The target was the exodeoxyribonuclease 7 small subunit from Corynebacterium durum.

Target sequence: MNENAFPAVETLTYEAALAELIEIVKILELGQMGLDESLKYWERAEALSKRCEEHLAGARQRVETALGTDNGNDATT

Starting antibody Fv: VH: EVQLVQSGAEVKKPGSSVKVSCKASGGTISNYPINWVRQAPGQGLEWMGGILAIIDTINYAQKFQGRVTITADESTSTAYMELSSLRSEDTAVYFCARVDLSWRRYIDIWGQGTMVTVSS VL: QSVLTQPPSASGTPGLRVTISCSGSSSYIGYYLINWYQHLPGTAPKLLIHSNNKRPSGVPDRFSGSKSGTSASLAISGLQSEDEADYYCAAPGGSLVTQVFGGGTKLTVL

A model of the two together, with the target as the first chain:
Amino acid sequence: MNENAFPAVETLTYEAALAELIEIVKILELGQMGLDESLKYWERAEALSKRCEEHLAGARQRVETALGTDNGNDATT
Amino acid sequence: EVQLVQSGAEVKKPGSSVKVSCKASGGTISNYPINWVRQAPGQGLEWMGGILAIIDTINYAQKFQGRVTITADESTSTAYMELSSLRSEDTAVYFCARVDLSWRRYIDIWGQGTMVTVSS
Amino acid sequence: QSVLTQPPSASGTPGLRVTISCSGSSSYIGYYLINWYQHLPGTAPKLLIHSNNKRPSGVPDRFSGSKSGTSASLAISGLQSEDEADYYCAAPGGSLVTQVFGGGTKLTVL
């Protein structure tokens, strides 16, 4: 069942994911919602954090490629 | 039971500003997203912007960016929308609206509306 | 242009059923919760349906909502003359404060 009130995480830019993450963290810190709602927000925050990490990893890869340091096979370790 | 009570109708000249108030009776204003939505004659509902004061989040529709300012005063449980550089096409009824903060985020309470007429 | 597209008008016969559509991309309509508001000119809008198909207390059960693929629908059975109004679909946006409205449908009861 799709009960989504937020955009799909995979469609978010770094800036949009970070802004939403900050909003959600602030709401969670206020402690004004019940357990079920809090769990939904916690799950969303975790997904947003991973999305931000994906963007940062991609940016690191582009910098490494531009500097000529990327010949790497990251799967070896 | 919470109600949103808006300030009265205004008649304004082009180039001036208007500030509409929206007071929550029987509840708080800062813990819920408050939206401003207008309807010009013969037109549909148009989202202008919103504020969630307790986390300092404010967002404006691109069309109104630079002309609209939305604020909230927690001590009086009142939100405000100020629209500057008024033009005749800004003639409309302006509504404030409270959004449910739950995961579902729908408007659960509407203000009665404030007619703003911009004429020479 | 609105992300949510509604027909500008619809009409129905008293006692019968009418539906009002709200369409958009599947990445939008198929993903977000859709809400419906009734607006009688000269009054404040009123929530009819939230979360696709949930009816708040005080809304008659002849109002129902549904969503499938790229379209959401508001259905009104047992149509009454007082149902003549403007109807808007809406969805939340990307920020906690953002709402997106459809263009509205003027319903005439004939």
């Amino acid at each position: 069942m799709n009960e989504n009130a937020f955009p799909a995480v995979e469609t978010l830019t770094y800036e949009a994911a970070l802004a939403e993450l900050i909003e959600i963290v602030k709401i969670l810190e206020l402690g004004q919602m019940g357990l079920d709602e809090s769990l939904k927000y916690w799950e969303r925050a975790e997904a947003l954090s991973k999305r931000c990490e994906e963007h940062l990893a991609g940016a690191r890869q582009r910098v490494e490629t531009a500097l000529g340091t990327d010949n790497g096979n990251d799967a070896t370790t | 039971e919470v109600q949103l009570v808006q300030s009265g109708a205004e008649v304004k000249k082009p180039g001036s500003s208007v500030k509409v108030s929206c007071k929550a009776s029987g509840g708080t204003i800062s813990n819920y997203p408050i939206n401003w939505v207008r309807q010009a004659p013969g037109q549909g509902l148009e989202w202008m912007g919103g504020i969630l004061a307790i986390i300092d989040t404010i967002n404006y529709a691109q069309k109104f960016q630079g002309r609209v300012t939305i604020t909230a005063d927690e001590s009086t449980s009142t939100a405000y929308m100020e629209l500057s550089s008024l033009r005749s096409e800004d003639t409309a009824v302006y509504f404030c609206a409270r959004v449910d903060l739950s995961w579902r985020r729908y408007i659960d309470i509407w203000g009665q509306g404030t007619m703003v007429t911009v004429s020479s | 242009q609105s992300v949510l597209t509604q027909p500008p008008s619809a009409s129905g016969t008293p006692g019968l059923r009418v539906t009002i559509s709200c369409s958009g991309s599947s990445s939008y309509i198929g993903y977000y919760l859709i809400n419906w508001y009734q607006h009688l000119p000269g009054t404040a809008p009123k929530l009819l349906i939230h979360s696709n198909n949930k009816r708040p207390s005080g809304v008659p059960d002849r109002f129902s909502g549904s969503k499938s693929g790229t379209s959401a629908s508001l259905a009104i059975s047992g149509l009454q003359s007082e149902d003549e109004a403007d109807y808007y679909c809406a969805a939340p946006g990307g920020s906690l404060v953002t709402q997106v409205f459809g263009g509205g449908t003027k319903l005439t009861v004939l």

All structures and shifts in binding described here were computed predictions, and none was checked by experiment.

## Step 1: Proline and isoleucine in the heavy chain

Changing A to P at position H:53 and L to I at position H:101 gave what was expected to be a weaker binder than the starting design. (H: and L: mark the heavy and light chains, target residues have no prefix, and each chain is numbered sequentially.)

In CDR-H3, H:L101 had rested against I27 and hydrogen bonded to Y41 through its backbone, while H:A53 in CDR-H2 had no lasting contact. The variant could not be placed reliably, leaving the cause open. The starting design remained the incumbent, the best so far.

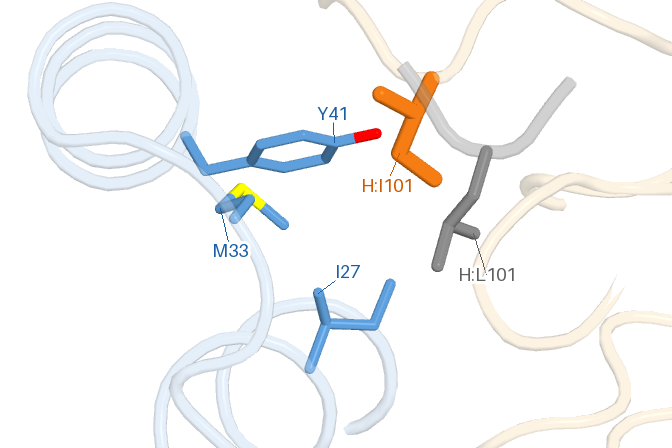
L to I at position H:101 beside I27, M33 and Y41, with the old side chain gray, the new one orange and target residues blue. In every panel, a dashed line is a polar contact in that particular model; the text follows the consensus of the predictions, so the two can differ.

## Step 2: Arginine in CDR-L1

With Y to R at position L:31, the antibody was expected to be a weaker binder, and the change was dropped. The tyrosine had lain against N4, P7 and A8 in the target's N-terminal loop, hydrogen bonding to the backbone of F6 and A8. A long, positive side chain may have suited this loop poorly, though no dependable structure showed how.

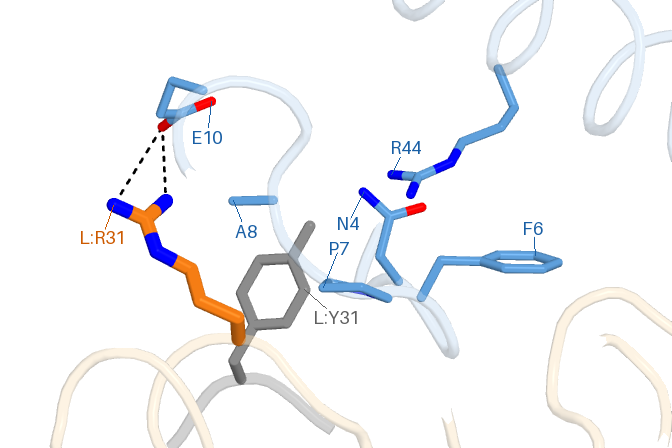
Y to R at position L:31, with N4, F6, P7 and A8.

## Step 3: Tryptophan and methionine

Pairing L to W at position H:101 with Y to M at position L:32 produced a predicted weaker binder, so the incumbent stayed. The ring of L:Y32 had covered A5, F6 and P7, and H:L101 had touched I27. One site lost a ring and the other gained a large one, but the binding geometry was too uncertain to blame either.

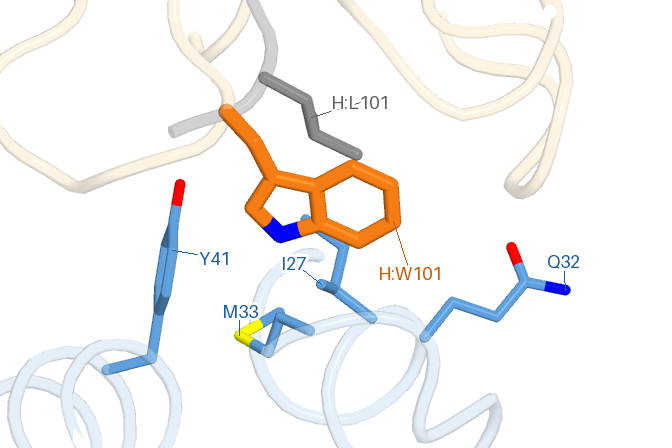
L to W at position H:101, with I27, Q32, M33 and Y41.

## Step 4: Two leucines become tyrosines

Binding was expected to be about the same after L to Y at position H:101 and L to Y at position L:33. H:Y101 packed against Q32 and M33 instead of I27, and L:Y33 against E3 and N4 instead of E3 and A5. Both kept their backbone hydrogen bonds.

Elsewhere, E23 lost its bonds to L:S95 and L:L96 but gained one to H:T57, and the H:S102 backbone bonded to Y41. Gains and losses plausibly cancelled, and neither change was kept.

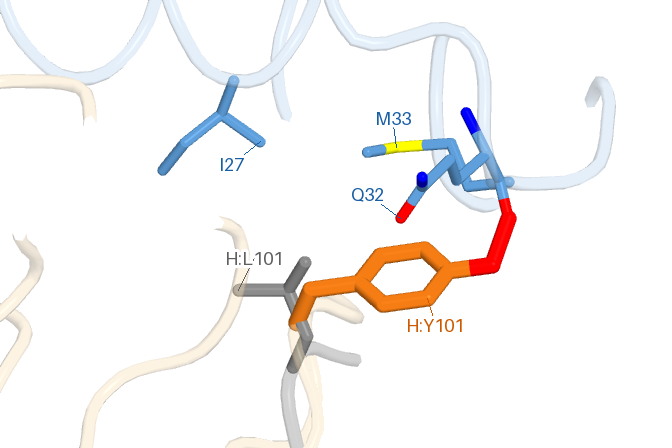
L to Y at position H:101, with I27, Q32 and M33.

## Step 5: From charge to ring in CDR-H3

A single change, R to Y at position H:104, was expected to make a stronger binder, which became the incumbent. The arginine had formed a salt bridge with E37, whereas the tyrosine hydrogen bonded to K40. These opposite charges sat about a turn apart on a target helix, so a neutral, polar side chain may have fitted better by engaging one without repelling the other.

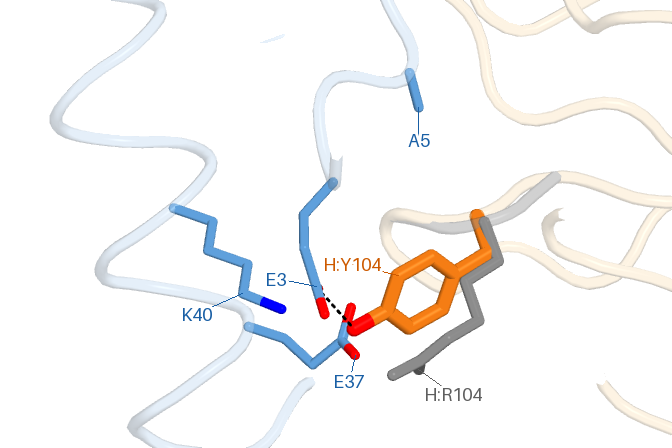
R to Y at position H:104, with E37 and K40.

## Step 6: An isomer in CDR-H2

The variant with I to L at position H:54 was expected to be a weaker binder and was set aside. H:I54 had made a hydrophobic contact with the target's L30. Leucine has the same size but branches farther from the backbone, so shape probably mattered, although its new contacts could not be established.

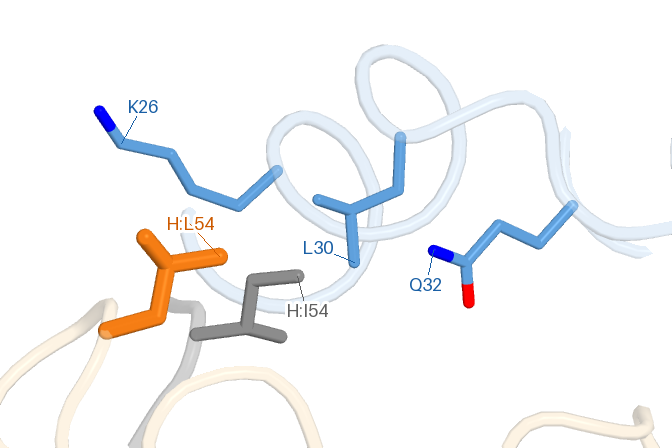
I to L at position H:54, with the target's K26, L30 and Q32.

## Step 7: Aromatics in CDR-H1 and CDR-L1

Next came N to Y at position H:31 and Y to F at position L:32, together predicted to weaken binding. H:N31 had only grazed Q32, while L:Y32 lay against F6 and P7. Without a trustworthy model of the complex, the added bulk and the missing hydroxyl both remained possible causes. The incumbent held.

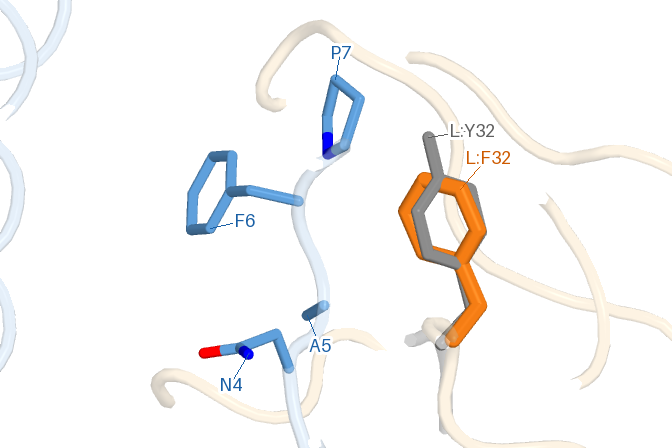
Y to F at position L:32, with N4, A5, F6 and P7.

## Step 8: Neighboring tyrosines in CDR-L1

A stronger binder was expected from Y to E at position L:31 combined with Y to I at position L:32, and both were carried forward. In the incumbent, L:Y31 had by then been touching only A8. L:E31 instead formed a backbone-to-backbone hydrogen bond with N4. L:I32 kept the contacts with F6 and P7 and added A5, while L:Y28 settled against P7.

Shedding two bulky rings may have let the two loops fit together more closely. The glutamate showed no salt bridge, so its charge had no evident role.

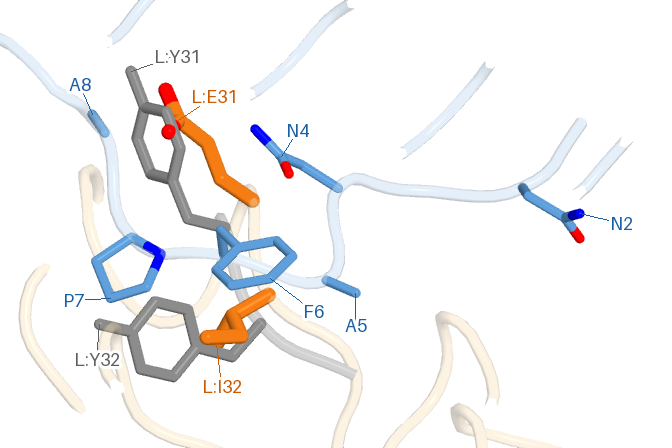
Y to E at position L:31 and Y to I at position L:32, with target residues N4 through A8.

## Step 9: Polar residues in the light chain

Changing Y to N at position L:28 and G to E at position L:93 left predicted binding essentially level, and the incumbent was retained. L:N28 gave up the contact with P7, and L:I32 lost A5. In CDR-L3, L:E93 merely brushed F6 and P7, as the glycine had. The lost packing apparently counted for little here.

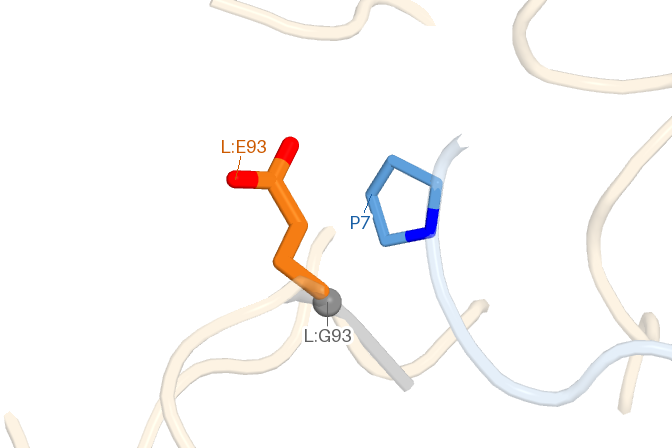
G to E at position L:93, with P7.

## Step 10: Leucine and methionine

Together, W to L at position H:103 and E to M at position L:31 were expected to yield a much weaker binder. H:W103 had spanned A5 and F6 in the target's loop and K40, Y41 and R44 on its helix, while L:E31 had bonded to the N4 backbone. Leucine was perhaps too small for that span, but the paired changes and an unresolved pose left this unproven. Neither was kept.

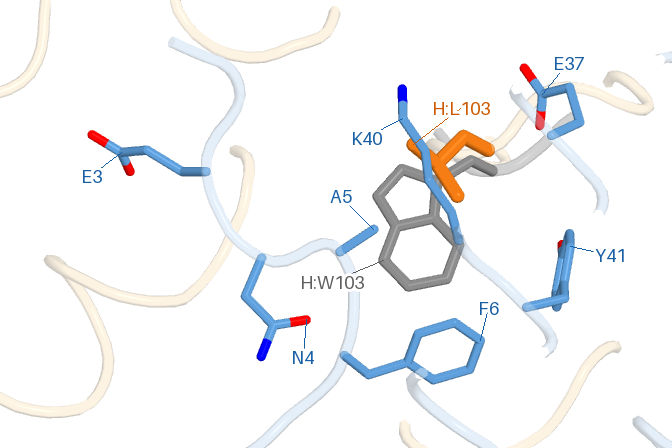
W to L at position H:103, laid onto the incumbent's pose, with A5, F6, E37, K40 and Y41.

## Step 11: Asparagine and leucine in CDR-L1

This step combined Y to N at position L:28 with I to L at position L:32, and the result was expected to be a far weaker binder. L:N28 again lost P7. Where L:I32 had nestled against A5, F6 and P7, the leucine only skimmed N4. Since the asparagine had been tolerated in step 9, albeit with another partner, the leucine was the likelier cause. The incumbent stayed.

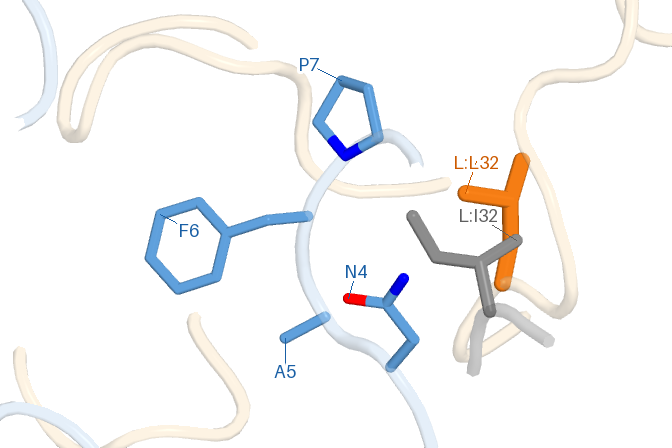
I to L at position L:32, with N4, A5, F6 and P7.

## Step 12: Two new charges

Predicted binding weakened with Y to E at position H:104 and L to K at position L:33, so both were discarded. H:E104 replaced the hydrogen bond to K40 with a salt bridge but sat near the like charge of E37. L:K33 lost the leucine's packing against E3 and A5 and its backbone bond with N4. H:R105 also lost its bond to A5, and L:L96 its contact with F6. Repulsion and lost contacts probably outweighed the new ion pair.

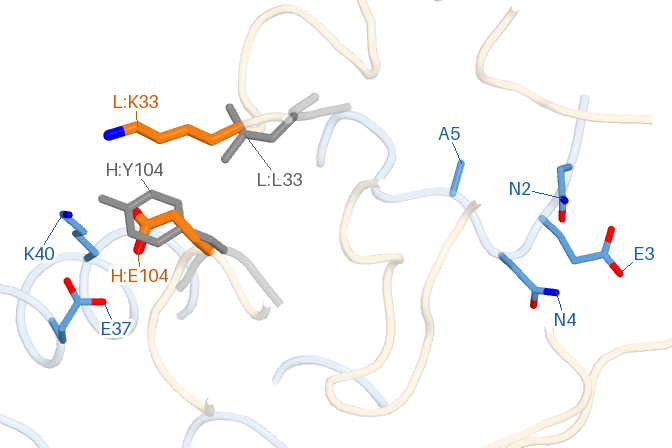
Y to E at position H:104 and L to K at position L:33, with E3, N4, A5, E37 and K40.

## Step 13: Tyrosines in CDR-H2 and CDR-H3

The design carrying I to Y at position H:55 and S to Y at position H:102 was expected to be a much weaker binder and went no further. H:I55 had fitted against E23, K26 and I27, with a backbone bond to K26, and the H:S102 backbone had bonded to Y41. Either ring might have crowded a target helix, though no reliable arrangement emerged to confirm it.

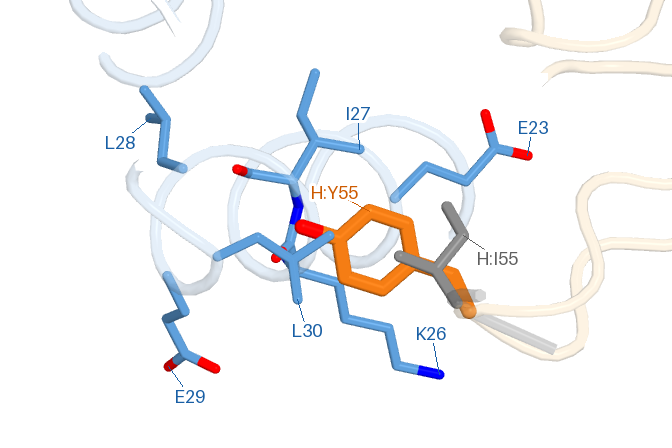
I to Y at position H:55, laid onto the incumbent's pose, with the target's E23, K26, I27 and L30.

## Step 14: Methionine and tyrosine in CDR-H3

With L to M at position H:101 and W to Y at position H:103, the antibody was expected to be a stronger binder and became the incumbent. The flexible methionine reached I27, which the leucine had no longer been touching, although the backbone bonds from H:101 and H:102 to Y41 disappeared.

H:Y103 gave up R44 but kept the tryptophan's other contacts, adding packing against N4 and E37 and hydrogen bonds to N4 and the A5 backbone. Nearby, L:L33 moved from A5 to N4, and L:P92 met A5. A ring tipped with a hydroxyl may have suited this partly polar site, but neither change was tested alone.

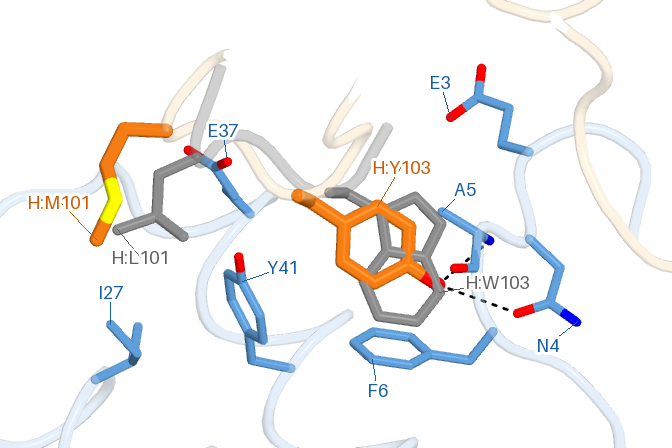
L to M at position H:101 and W to Y at position H:103, with N4, A5, F6, I27, E37 and Y41.

## Step 15: Tryptophan and glycine

Changing Y to W at position H:103 alongside L to G at position L:33 gave a design expected to be a far weaker binder. The pose shifted, and the tryptophan regained R44 but lost N4 and A5. The glycine made no steady contact, and H:R105 let go of A5 and F6. New hydrogen bonds from CDR-H3 to Y41 apparently could not make up for the loosened hold on the N-terminal loop. The incumbent stood.

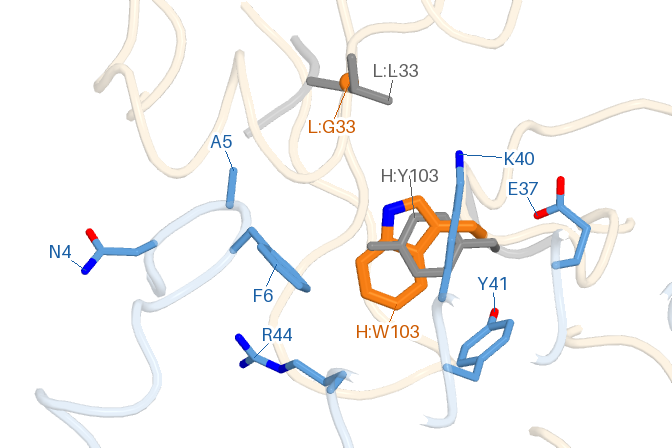
Y to W at position H:103 and L to G at position L:33, with N4, A5, F6, Y41 and R44.

## Step 16: Proline in CDR-H3, tyrosine in CDR-L3

For Y to P at position H:104 plus L to Y at position L:96, the prediction was a much weaker binder, and neither change survived. H:Y104 had bonded to K40, which a proline side chain cannot do. L:L96 had sat among F6, E23 and I27, with a backbone bond to E23, and a ring may have been too large there. The variant's own contacts remained uncertain.

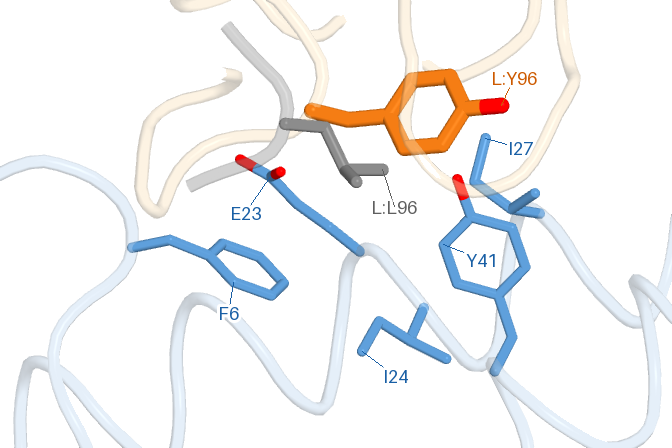
L to Y at position L:96, with F6, E23, I24, I27 and Y41.

## Step 17: Tyrosines in CDR-H2 and CDR-L1

Introducing T to Y at position H:57 and L to Y at position L:33 was expected to weaken binding greatly, leaving the incumbent in place. H:T57 had touched E23, and L:L33 had held E3 and N4. The variant found no convincing placement. L:Y33 had been tolerated in step 4, which hinted at trouble with bulk at H:57, but that was in a different background.

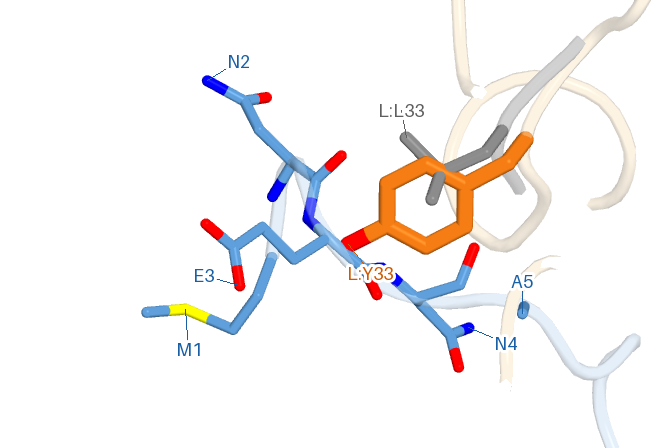
L to Y at position L:33, laid onto the incumbent's pose, with N2, E3, N4 and A5.

## Step 18: Serine and aspartate in CDR-L3

After G to S at position L:94 and S to D at position L:95, the design was expected to be a much weaker binder and was not adopted. L:G94 had lightly touched F6, P7, E20, E23 and R44, while L:S95 had hydrogen bonded to E23. Aspartate could have repelled that glutamate, and losing glycine could have strained the loop, but no firm structure supported either explanation.

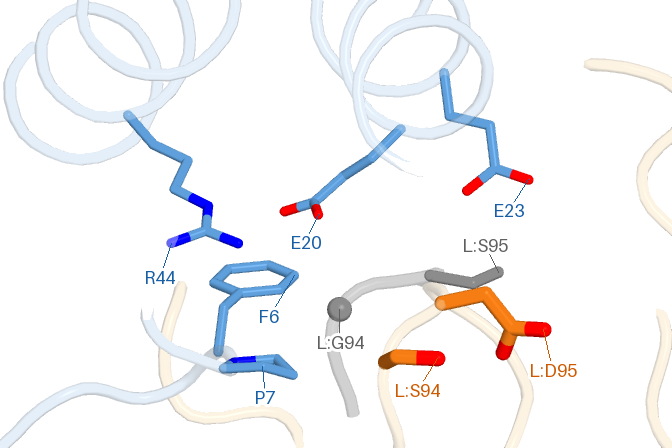
G to S at position L:94 and S to D at position L:95, with F6, P7, E20, E23 and R44.

## What this target wanted

The best design came from step 14 and was expected to be a far stronger binder than the start. It carried H:M101, H:Y103, H:Y104, L:E31 and L:I32.

Final sequence: VH: EVQLVQSGAEVKKPGSSVKVSCKASGGTISNYPINWVRQAPGQGLEWMGGILAIIDTINYAQKFQGRVTITADESTSTAYMELSSLRSEDTAVYFCARVDMSYYRYIDIWGQGTMVTVSS VL: QSVLTQPPSASGTPGLRVTISCSGSSSYIGEILINWYQHLPGTAPKLLIHSNNKRPSGVPDRFSGSKSGTSASLAISGLQSEDEADYYCAAPGGSLVTQVFGGGTKLTVL

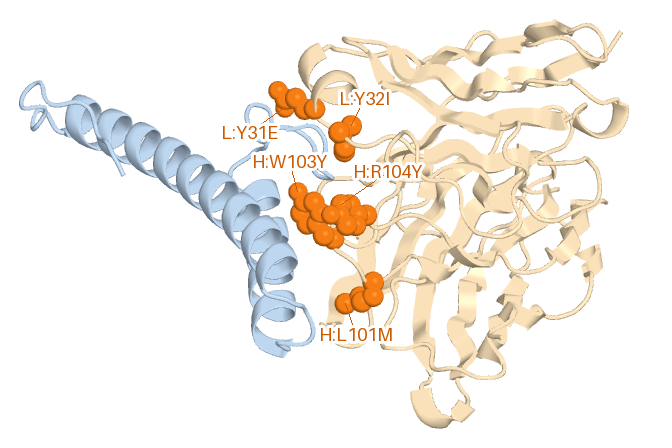
The final complex, with the target pale blue, the binder pale orange and side chains that differ from the start as orange spheres.

The predictions favored a binder that held the target's N-terminal loop and its helices together. On the loop, that meant branched hydrophobic side chains at L:I32 and L:L33, backbone bonds from L:31 and L:33 to N4, and H:R105 against A5 and F6. An aromatic residue at H:103, tyrosine in the best design, joined the loop to E37, K40 and Y41. Beside it, a neutral, polar tyrosine at H:104 was the only improvement isolated by a single change.

Along the target helix from E23 to L30, the predictions favored nonaromatic hydrophobic residues at H:I54, H:I55, H:M101 and L:L96, with the small hydroxyl side chains of H:T57 and L:S95 next to E23.

They disfavored leucine at H:54 and arginine at L:31. On the less certain evidence of paired changes, they also argued against leucine at L:32 or H:103, glycine or lysine at L:33, acidic residues near E23 or E37, and bulky rings at H:55, H:57 or L:96.